Client: The target is small ribosomal subunit protein uS11: MISRLILHVLCTHNNTILSLTNYKGMILDWCSSGRSGFKCAKKSSTYAYQISTERICRKITSLGFKSIDVKIKGLGSGRDIVTRTILNMGISISSLSDITPTPHNGCRPKKKRRT

The starting minibinder is: PEEDIRVVRMQMRMIRRTLYLEYLRALREADPGDEEAIRGIYESYREGMMLADELEEMIIDVIRAQ

Computed backbone of the complex, before any changes:
Amino acid sequence: MISRLILHVLCTHNNTILSLTNYKGMILDWCSSGRSGFKCAKKSSTYAYQISTERICRKITSLGFKSIDVKIKGLGSGRDIVTRTILNMGISISSLSDITPTPHNGCRPKKKRRT
Amino acid sequence: PEEDIRVVRMQMRMIRRTLYLEYLRALREADPGDEEAIRGIYESYREGMMLADELEEMIIDVIRAQ
């Protein structure tokens, strides 16, 4: 009965990976929007997110599923775009998890201008 | 579960290879004089590899939580 799919959305400033897996972790489809979209150079991440998500959603529908779990790690704009696109494609989101941790070092919002 | 993890690791190898090949293709198609674009292509590739590592860990965590 555990017939559910998990969509993993990982994004950074320059790249995005979407991966659709089953409950056993087998990757059923995946898409990288940062690479595929460079040639078009149309819309940075917004359009790339939409196109990549639509492809994944078509795969979900072809497998006969109507709902998925979504796990997102990365910037918030991708979250909104991916979620919107999934719903527009007629797929319900059973669970939405944002597992973005405190930024891995390298980012320094604590570099307050002082103190 | 170990077999599932082995399958995922193999799939991640293919994903990383695809990201690398797409990086090389992007470099070849880029304007050689546009240094900002070339740097962005490299940084995007580096970030893609980091994302692949994180994706692999996320999937393995799901498998082990089953």
């Amino acid at each position: 009965m555990i017939s559910r799919l998990i969509l993993h959305v990982l994004c950074t400033h320059n790249n995005t990976i979407l991966s659709l897996t089953n409950y056993k972790g087998m990757i059923l489809d995946w898409c990288s929007s940062g690479r595929s979209g460079f040639k078009c150079a149309k819309k940075s991440s917004t359009y790339a997110y939409q196109i990549s998500t639509e492809r994944i959603c078509r795969k979900i529908t072809s497998l006969g599923f109507k709902s998925i779990d979504v796990k997102i790690k990365g910037l918030g704009s991708g979250r909104d775009i991916v979620t919107r696109t999934i719903l527009n494609m007629g797929i319900s989101i059973s669970s939405l998890s944002d597992i973005t941790p405190t930024p891995h070092n390298g980012c320094r919002p604590k570099k307050k201008r002082r103190t | 579960p170990e077999e599932d993890i082995r399958v995922v690791r193999m799939q991640m190898r293919m994903i990383r290879r695809t990201l690398y090949l797409e990086y090389l293709r992007a470099l070849r198609e880029a304007d050689p004089g546009d240094e900002e674009a070339i740097r962005g292509i490299y940084e995007s590739y580096r970030e893609g590899m980091m994302l692949a590592d994180e994706l692999e860990e996320m999937i393995i965590d799901v498998i082990r939580a089953q």

Consultant: Every structure and outcome here reflects a computed view of the interface rather than a laboratory measurement.

Client: How would you classify the binder changes Ile41→Trp/Ile59→Thr: enhancing, neutral or detrimental?

Consultant: Strongly detrimental to predicted affinity. On helix 2, Ile59 rests against the target's His8, Thr21, Gly25 and Ile27, while Ile41 has no consistent partner. The variant cannot be placed reliably. Small, polar threonine may fill that patch poorly, or bulky tryptophan may disturb the binder; this round cannot separate them.

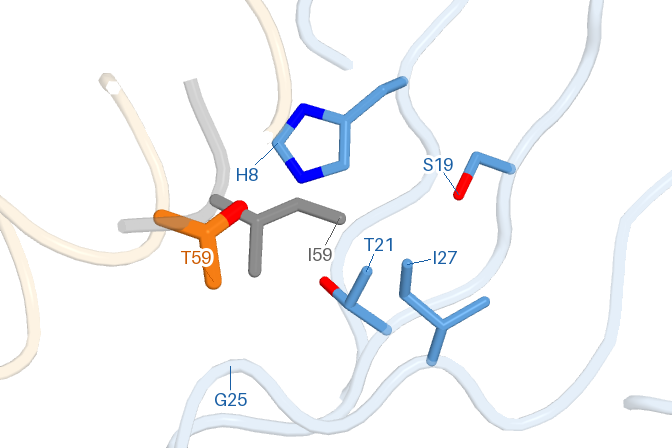
Ile59→Thr near target His8, Thr21, Gly25 and Ile27, with the old side chain gray, the new one orange and target residues blue. Throughout, dashed lines are the polar contacts of just the one model drawn; the description keeps to bonds found in a majority of the models.

Client: Tighter or looser binding after Asp4→Tyr?

Consultant: Neither, really, as modelled. Asp4, early in helix 1, touches target Lys24. Tyrosine also reaches Met26, but that extra contact apparently adds little, so the starting design remains the baseline.

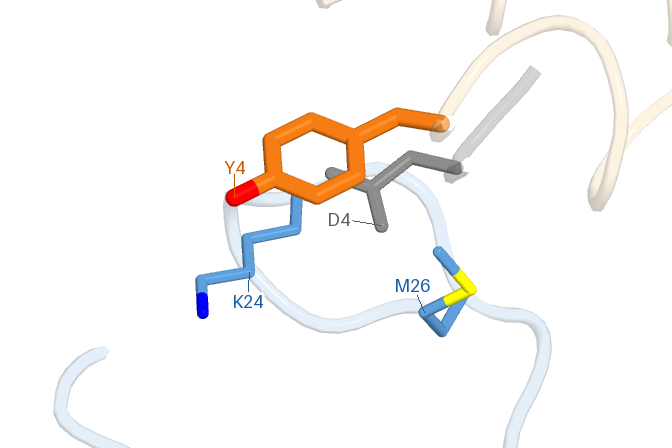
Asp4→Tyr beside target Lys24 and Met26.

Client: Does Met58→Tyr give better affinity than the baseline?

Consultant: No, poorer predicted affinity. Met58 on helix 2 fits among target His8, Leu10, Lys71 and Ile99. Tyrosine loses Leu10, and binder Val8, Glu22 and Ile59 lose contacts too. A flexible chain probably follows this surface better than a rigid ring.

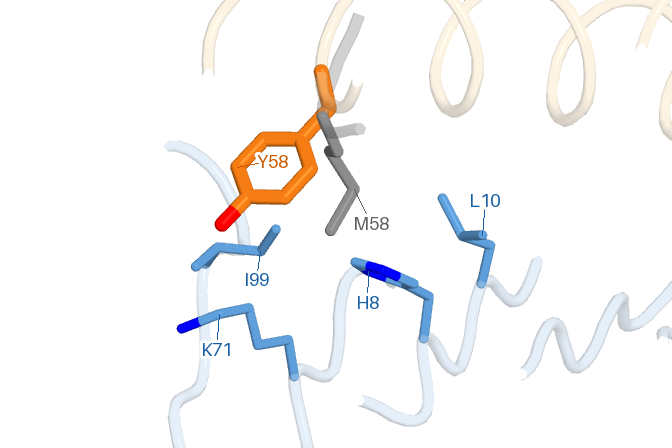
Met58→Tyr with target His8, Leu10, Lys71 and Ile99.

Client: Is Tyr23→Glu enhancing, neutral or detrimental?

Consultant: Neutral in the prediction. Neither side chain at this helix 1 position steadily engages the target. Binder Met58 loses touch with target Lys71 at no evident cost, and the baseline stands.

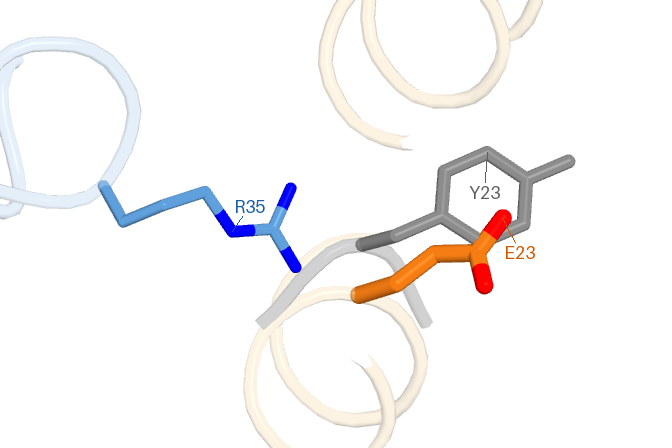
Binder Tyr23→Glu with target Arg35.

Client: Tighter or looser with Ile41→Val?

Consultant: Predicted binding hardly moves. Valine, like isoleucine, makes no lasting target contact, so trimming this side chain seems to leave the interface alone. Ile41 stays.

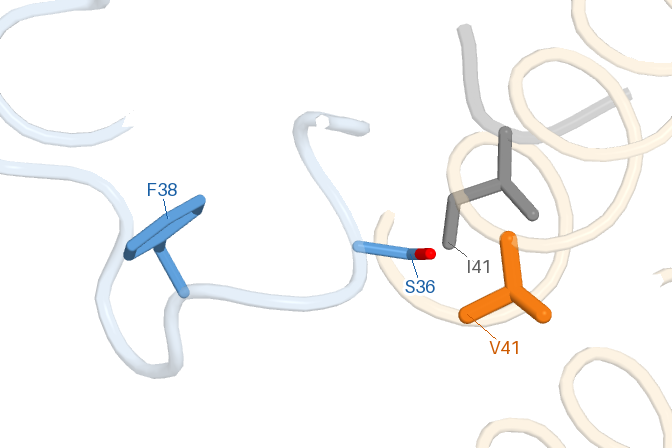
Ile41→Val with target Ser36 and Phe38.

Client: Does Glu43→Asn/Ile63→Met improve affinity?

Consultant: No, computed affinity is about equal. Both lie on helix 2. Position 43 has no regular partner before or after, and Met63 meets target Lys24 and Gly25 just as isoleucine does. Neither change is kept.

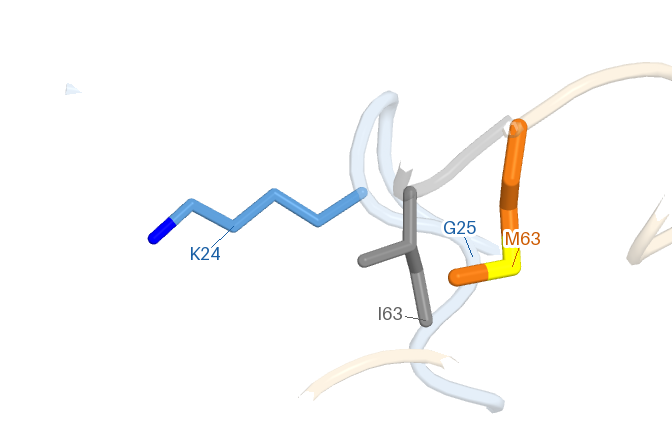
Ile63→Met beside target Lys24 and Gly25.

Client: How would you classify Leu55→His?

Consultant: Detrimental, by prediction. Leu55 on helix 2 covers His8, Leu10 and Ser19 on the target's strands. Histidine keeps these and adds a hydrogen bond to Ser19, but binder Ser44, Leu51 and Ile59 lose contacts. The new bond probably cannot repay burying a polar ring and unsettling its neighbours.

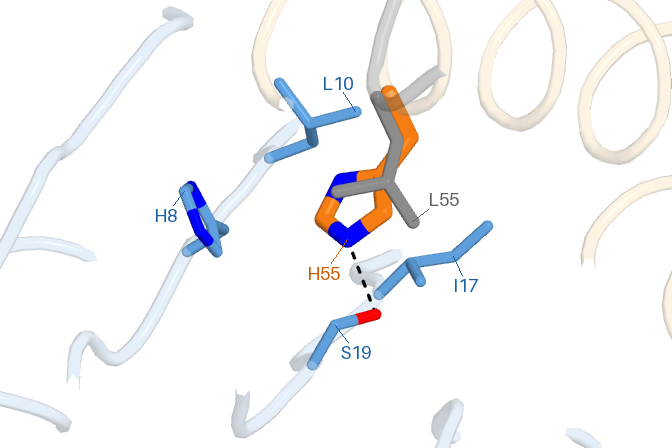
Leu55→His among target His8, Leu10, Ile17 and Ser19.

Client: Tighter or looser after Gly48→Leu?

Consultant: Tighter, as predicted, and this becomes the baseline. Gly48 on helix 2 only grazes target Asn15 and Ile17, whereas leucine settles against both. Binder Glu47 switches a hydrogen bond from target Asn14 to Asn15, and Ser44 loses its backbone bond to Asn15. A substantial side chain likely fills empty space, and replacing glycine may also steady the helix.

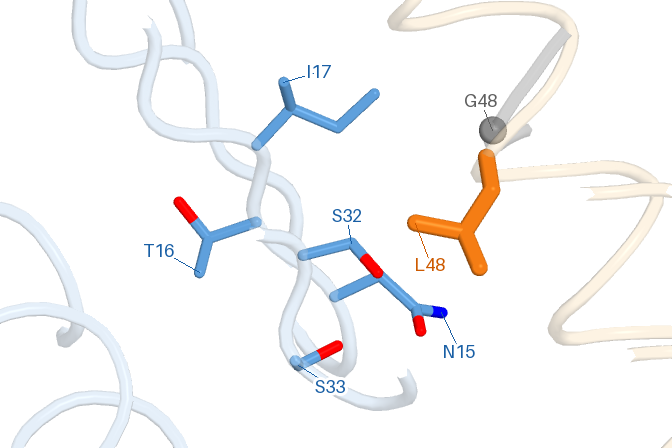
Gly48→Leu with target Asn15, Ile17 and Ser32.

Client: Does Ile59→Met give better affinity than this baseline?

Consultant: No, modelled affinity is poorer. Methionine retains target His8, Thr21 and Gly25 but misses Ile27, while binder Met58 and Ile63 lose target Lys71 and Lys24, respectively. In this setting, it seems to cover the patch less completely than branched isoleucine.

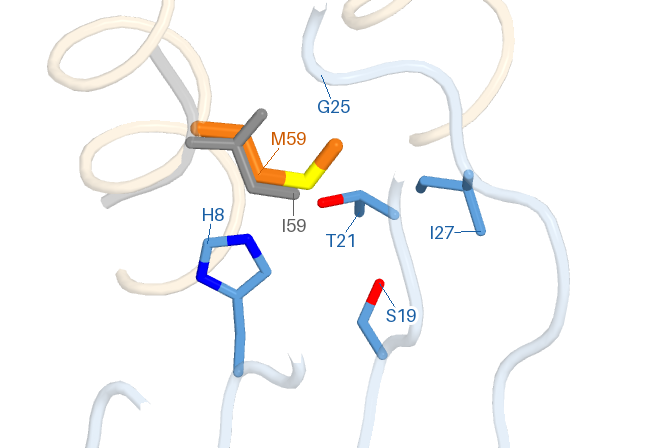
Ile59→Met with target His8, Thr21, Gly25 and Ile27.

Client: Enhancing, neutral or detrimental for Ile15→Met?

Consultant: Neutral for expected affinity. Either residue on helix 1 leans against target Trp30, suggesting that both supply the nonpolar surface this ring suits. Ile15 stays.

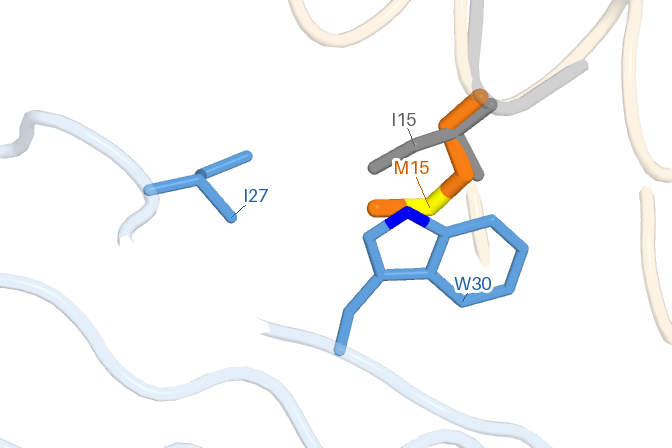
Ile15→Met near target Ile27 and Trp30.

Client: Is binding tighter or looser with Ser44→Asn?

Consultant: Neither, in the prediction. Ser44 on helix 2 just brushes target Asn15, and asparagine forms a hydrogen bond with it. However, binder Leu51 loses target Leu10 and Cys11, possibly cancelling the gain. The baseline holds.

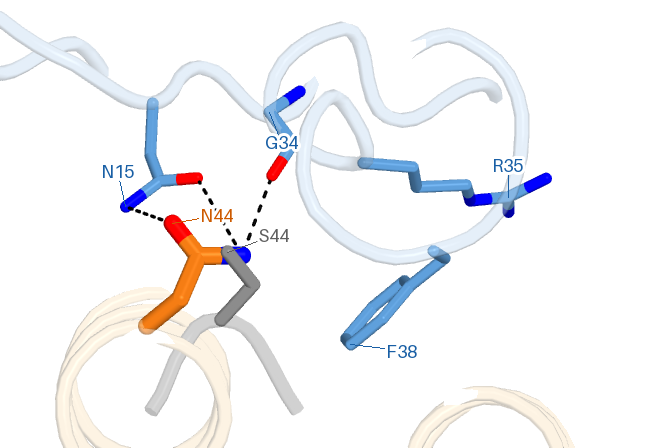
Ser44→Asn with target Asn15, Gly34, Arg35 and Phe38.

Client: Does Gln11→Glu improve affinity?

Consultant: No, predicted affinity is far poorer. Gln11 on helix 1 lies against target Ile27 and hydrogen-bonds to its backbone. With glutamate the binder shifts, leaving that residue only skimming target Arg35. Glutamine's amide can donate a hydrogen bond and charged glutamate cannot, which plausibly explains the loss.

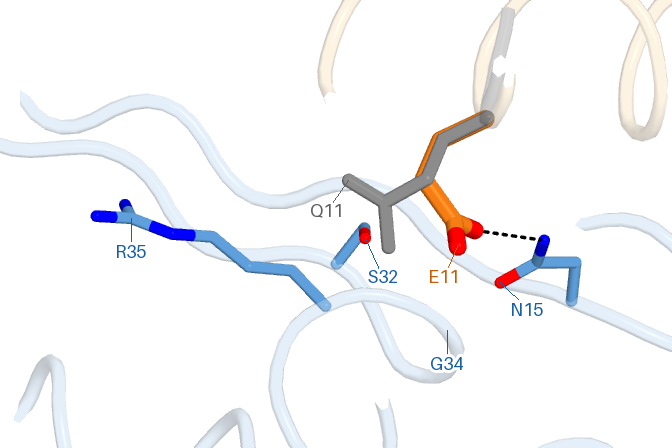
Gln11→Glu, with the old binder laid onto the new pose, near target Asn15, Ser32, Gly34 and Arg35.

Client: How would you classify Leu19→Trp?

Consultant: Strongly detrimental, as computed. Leu19 on helix 1 contacts target Trp30. Tryptophan also reaches Ile17, and binder Ile41 gains target Phe38. But binder Leu48 loses Asn15 and Ile17, and Leu51 loses Cys11. The large ring probably crowds helix 2 out of its seat.

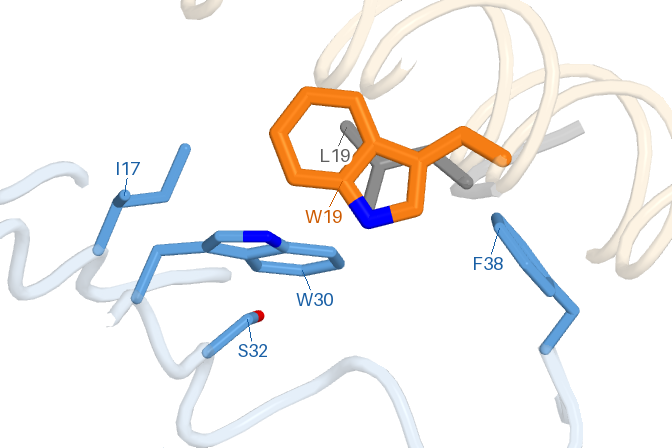
Leu19→Trp among target Ile17, Trp30, Ser32 and Phe38.

Client: Tighter or looser after Glu47→Ala/Leu51→Lys?

Consultant: Much looser by prediction, with no dependable binding arrangement. In the baseline's helix 2, Glu47 hydrogen-bonds to target Thr12 and Asn15, and Leu51 nestles among Leu10, Cys11, Thr12, Asn15, Thr16 and Ile17. Alanine cannot make those bonds, and lysine would bring charge into a snug site. Either or both could be responsible.

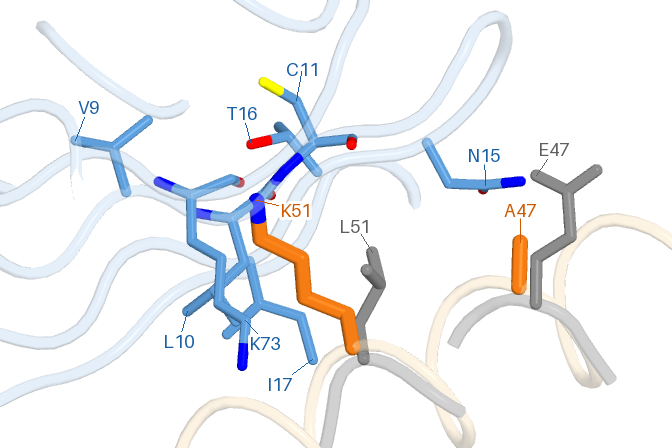
Glu47→Ala/Leu51→Lys, laid onto the earlier design's pose, with target Leu10, Cys11, Asn15 and Ile17.

Client: Does Leu48→Tyr give better affinity?

Consultant: No, about equal predicted affinity. Tyrosine keeps target Asn15 and Ile17, extends to Ser32, Gly34 and Phe38, and hydrogen-bonds to Asn15, Ser33 and the Gly34 backbone. Meanwhile, binder Leu51 loses target Cys11, and binder Gln66 loses its bond to the backbone of target Tyr23. These losses may offset the gains, and Leu48 stays.

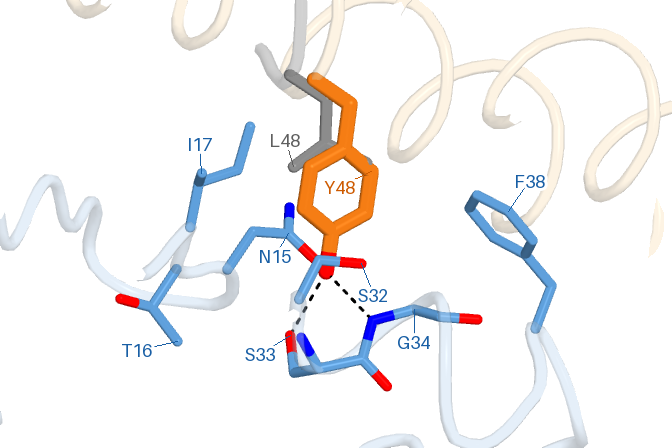
Leu48→Tyr with target Asn15, Ile17, Ser33, Gly34 and Phe38.

Client: Is Val7→Phe/Ile59→Met enhancing, neutral or detrimental?

Consultant: Enhancing, as modelled, and both changes enter the baseline. Val7 on helix 1 has no steady partner, but phenylalanine reaches target Met26. Met59 now keeps all of isoleucine's partners, including Ile27. Binder Gln11 gains a bond to the backbone of target Gly25, Glu54 meets target Lys73, and Val62 meets target Ile6, although binder Ile63 and Gln66 lose contacts. Since Ile59→Met alone fares worse, Phe7 probably drives the gain, though it is never tried separately.

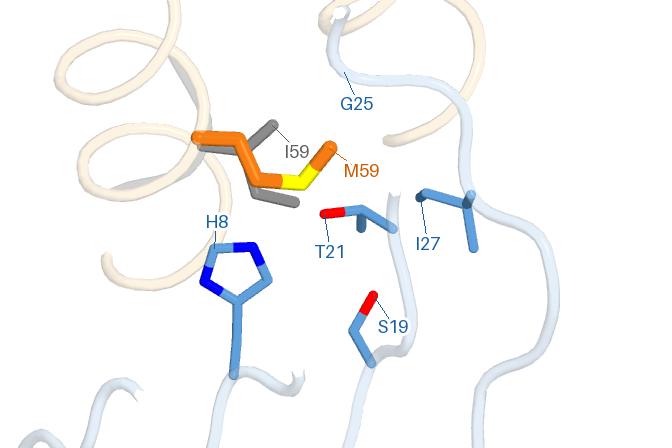
Ile59→Met among target His8, Ser19, Thr21, Gly25 and Ile27.

Client: Tighter or looser with Ile15→Met on this baseline?

Consultant: Neither, really, in the prediction. Methionine keeps target Trp30 and now also touches Ile17, with no evident benefit. Again, either nonpolar residue seems adequate, so Ile15 remains.

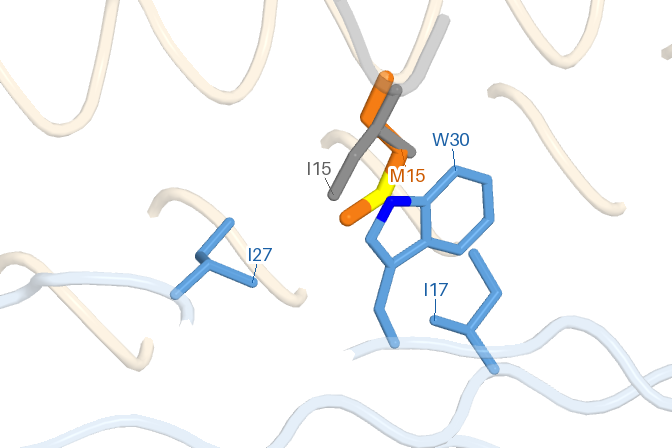
Ile15→Met with target Ile17, Ile27 and Trp30.

Client: Which design is best overall?

Consultant: The one carrying Val7→Phe/Gly48→Leu/Ile59→Met. It is predicted to bind far better than the start, with a confidently modelled interface.

Its sequence is: PEEDIRFVRMQMRMIRRTLYLEYLRALREADPGDEEAIRGIYESYRELMMLADELEEMMIDVIRAQ

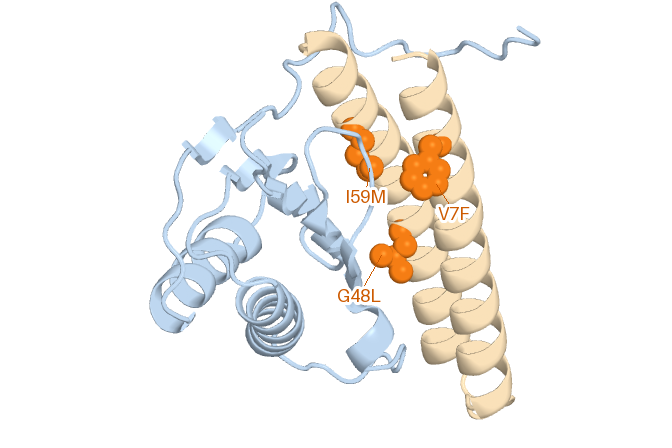
The whole final complex, with the target pale blue, the binder pale orange and the side chains from Val7→Phe/Gly48→Leu/Ile59→Met as orange spheres.

Client: What does this target want from a binder?

Consultant: The predictions favor a nonpolar face on helix 2 against the target's strands, built from Leu51, Leu55 and flexible Met58. Position 48 does better filled, with leucine and tyrosine about equal. Position 59 suits a nonpolar chain that reaches target Ile27: isoleucine, or methionine when paired with Phe7.

On helix 1, they favor that aromatic ring beside target Met26, and medium nonpolar residues at 15 and 19 against target Trp30. The apparent polar anchors are the amide of binder Gln11, facing the backbone of target Gly25 and Ile27, and binder Glu47, facing target Thr12 and Asn15.

They disfavor glutamate at 11, tryptophan at 19, histidine at 55 and tyrosine at 58, along with the pairs Ile41→Trp/Ile59→Thr and Glu47→Ala/Leu51→Lys. Extra contacts alone do not ensure better predicted binding, especially when they cost neighbouring residues their own.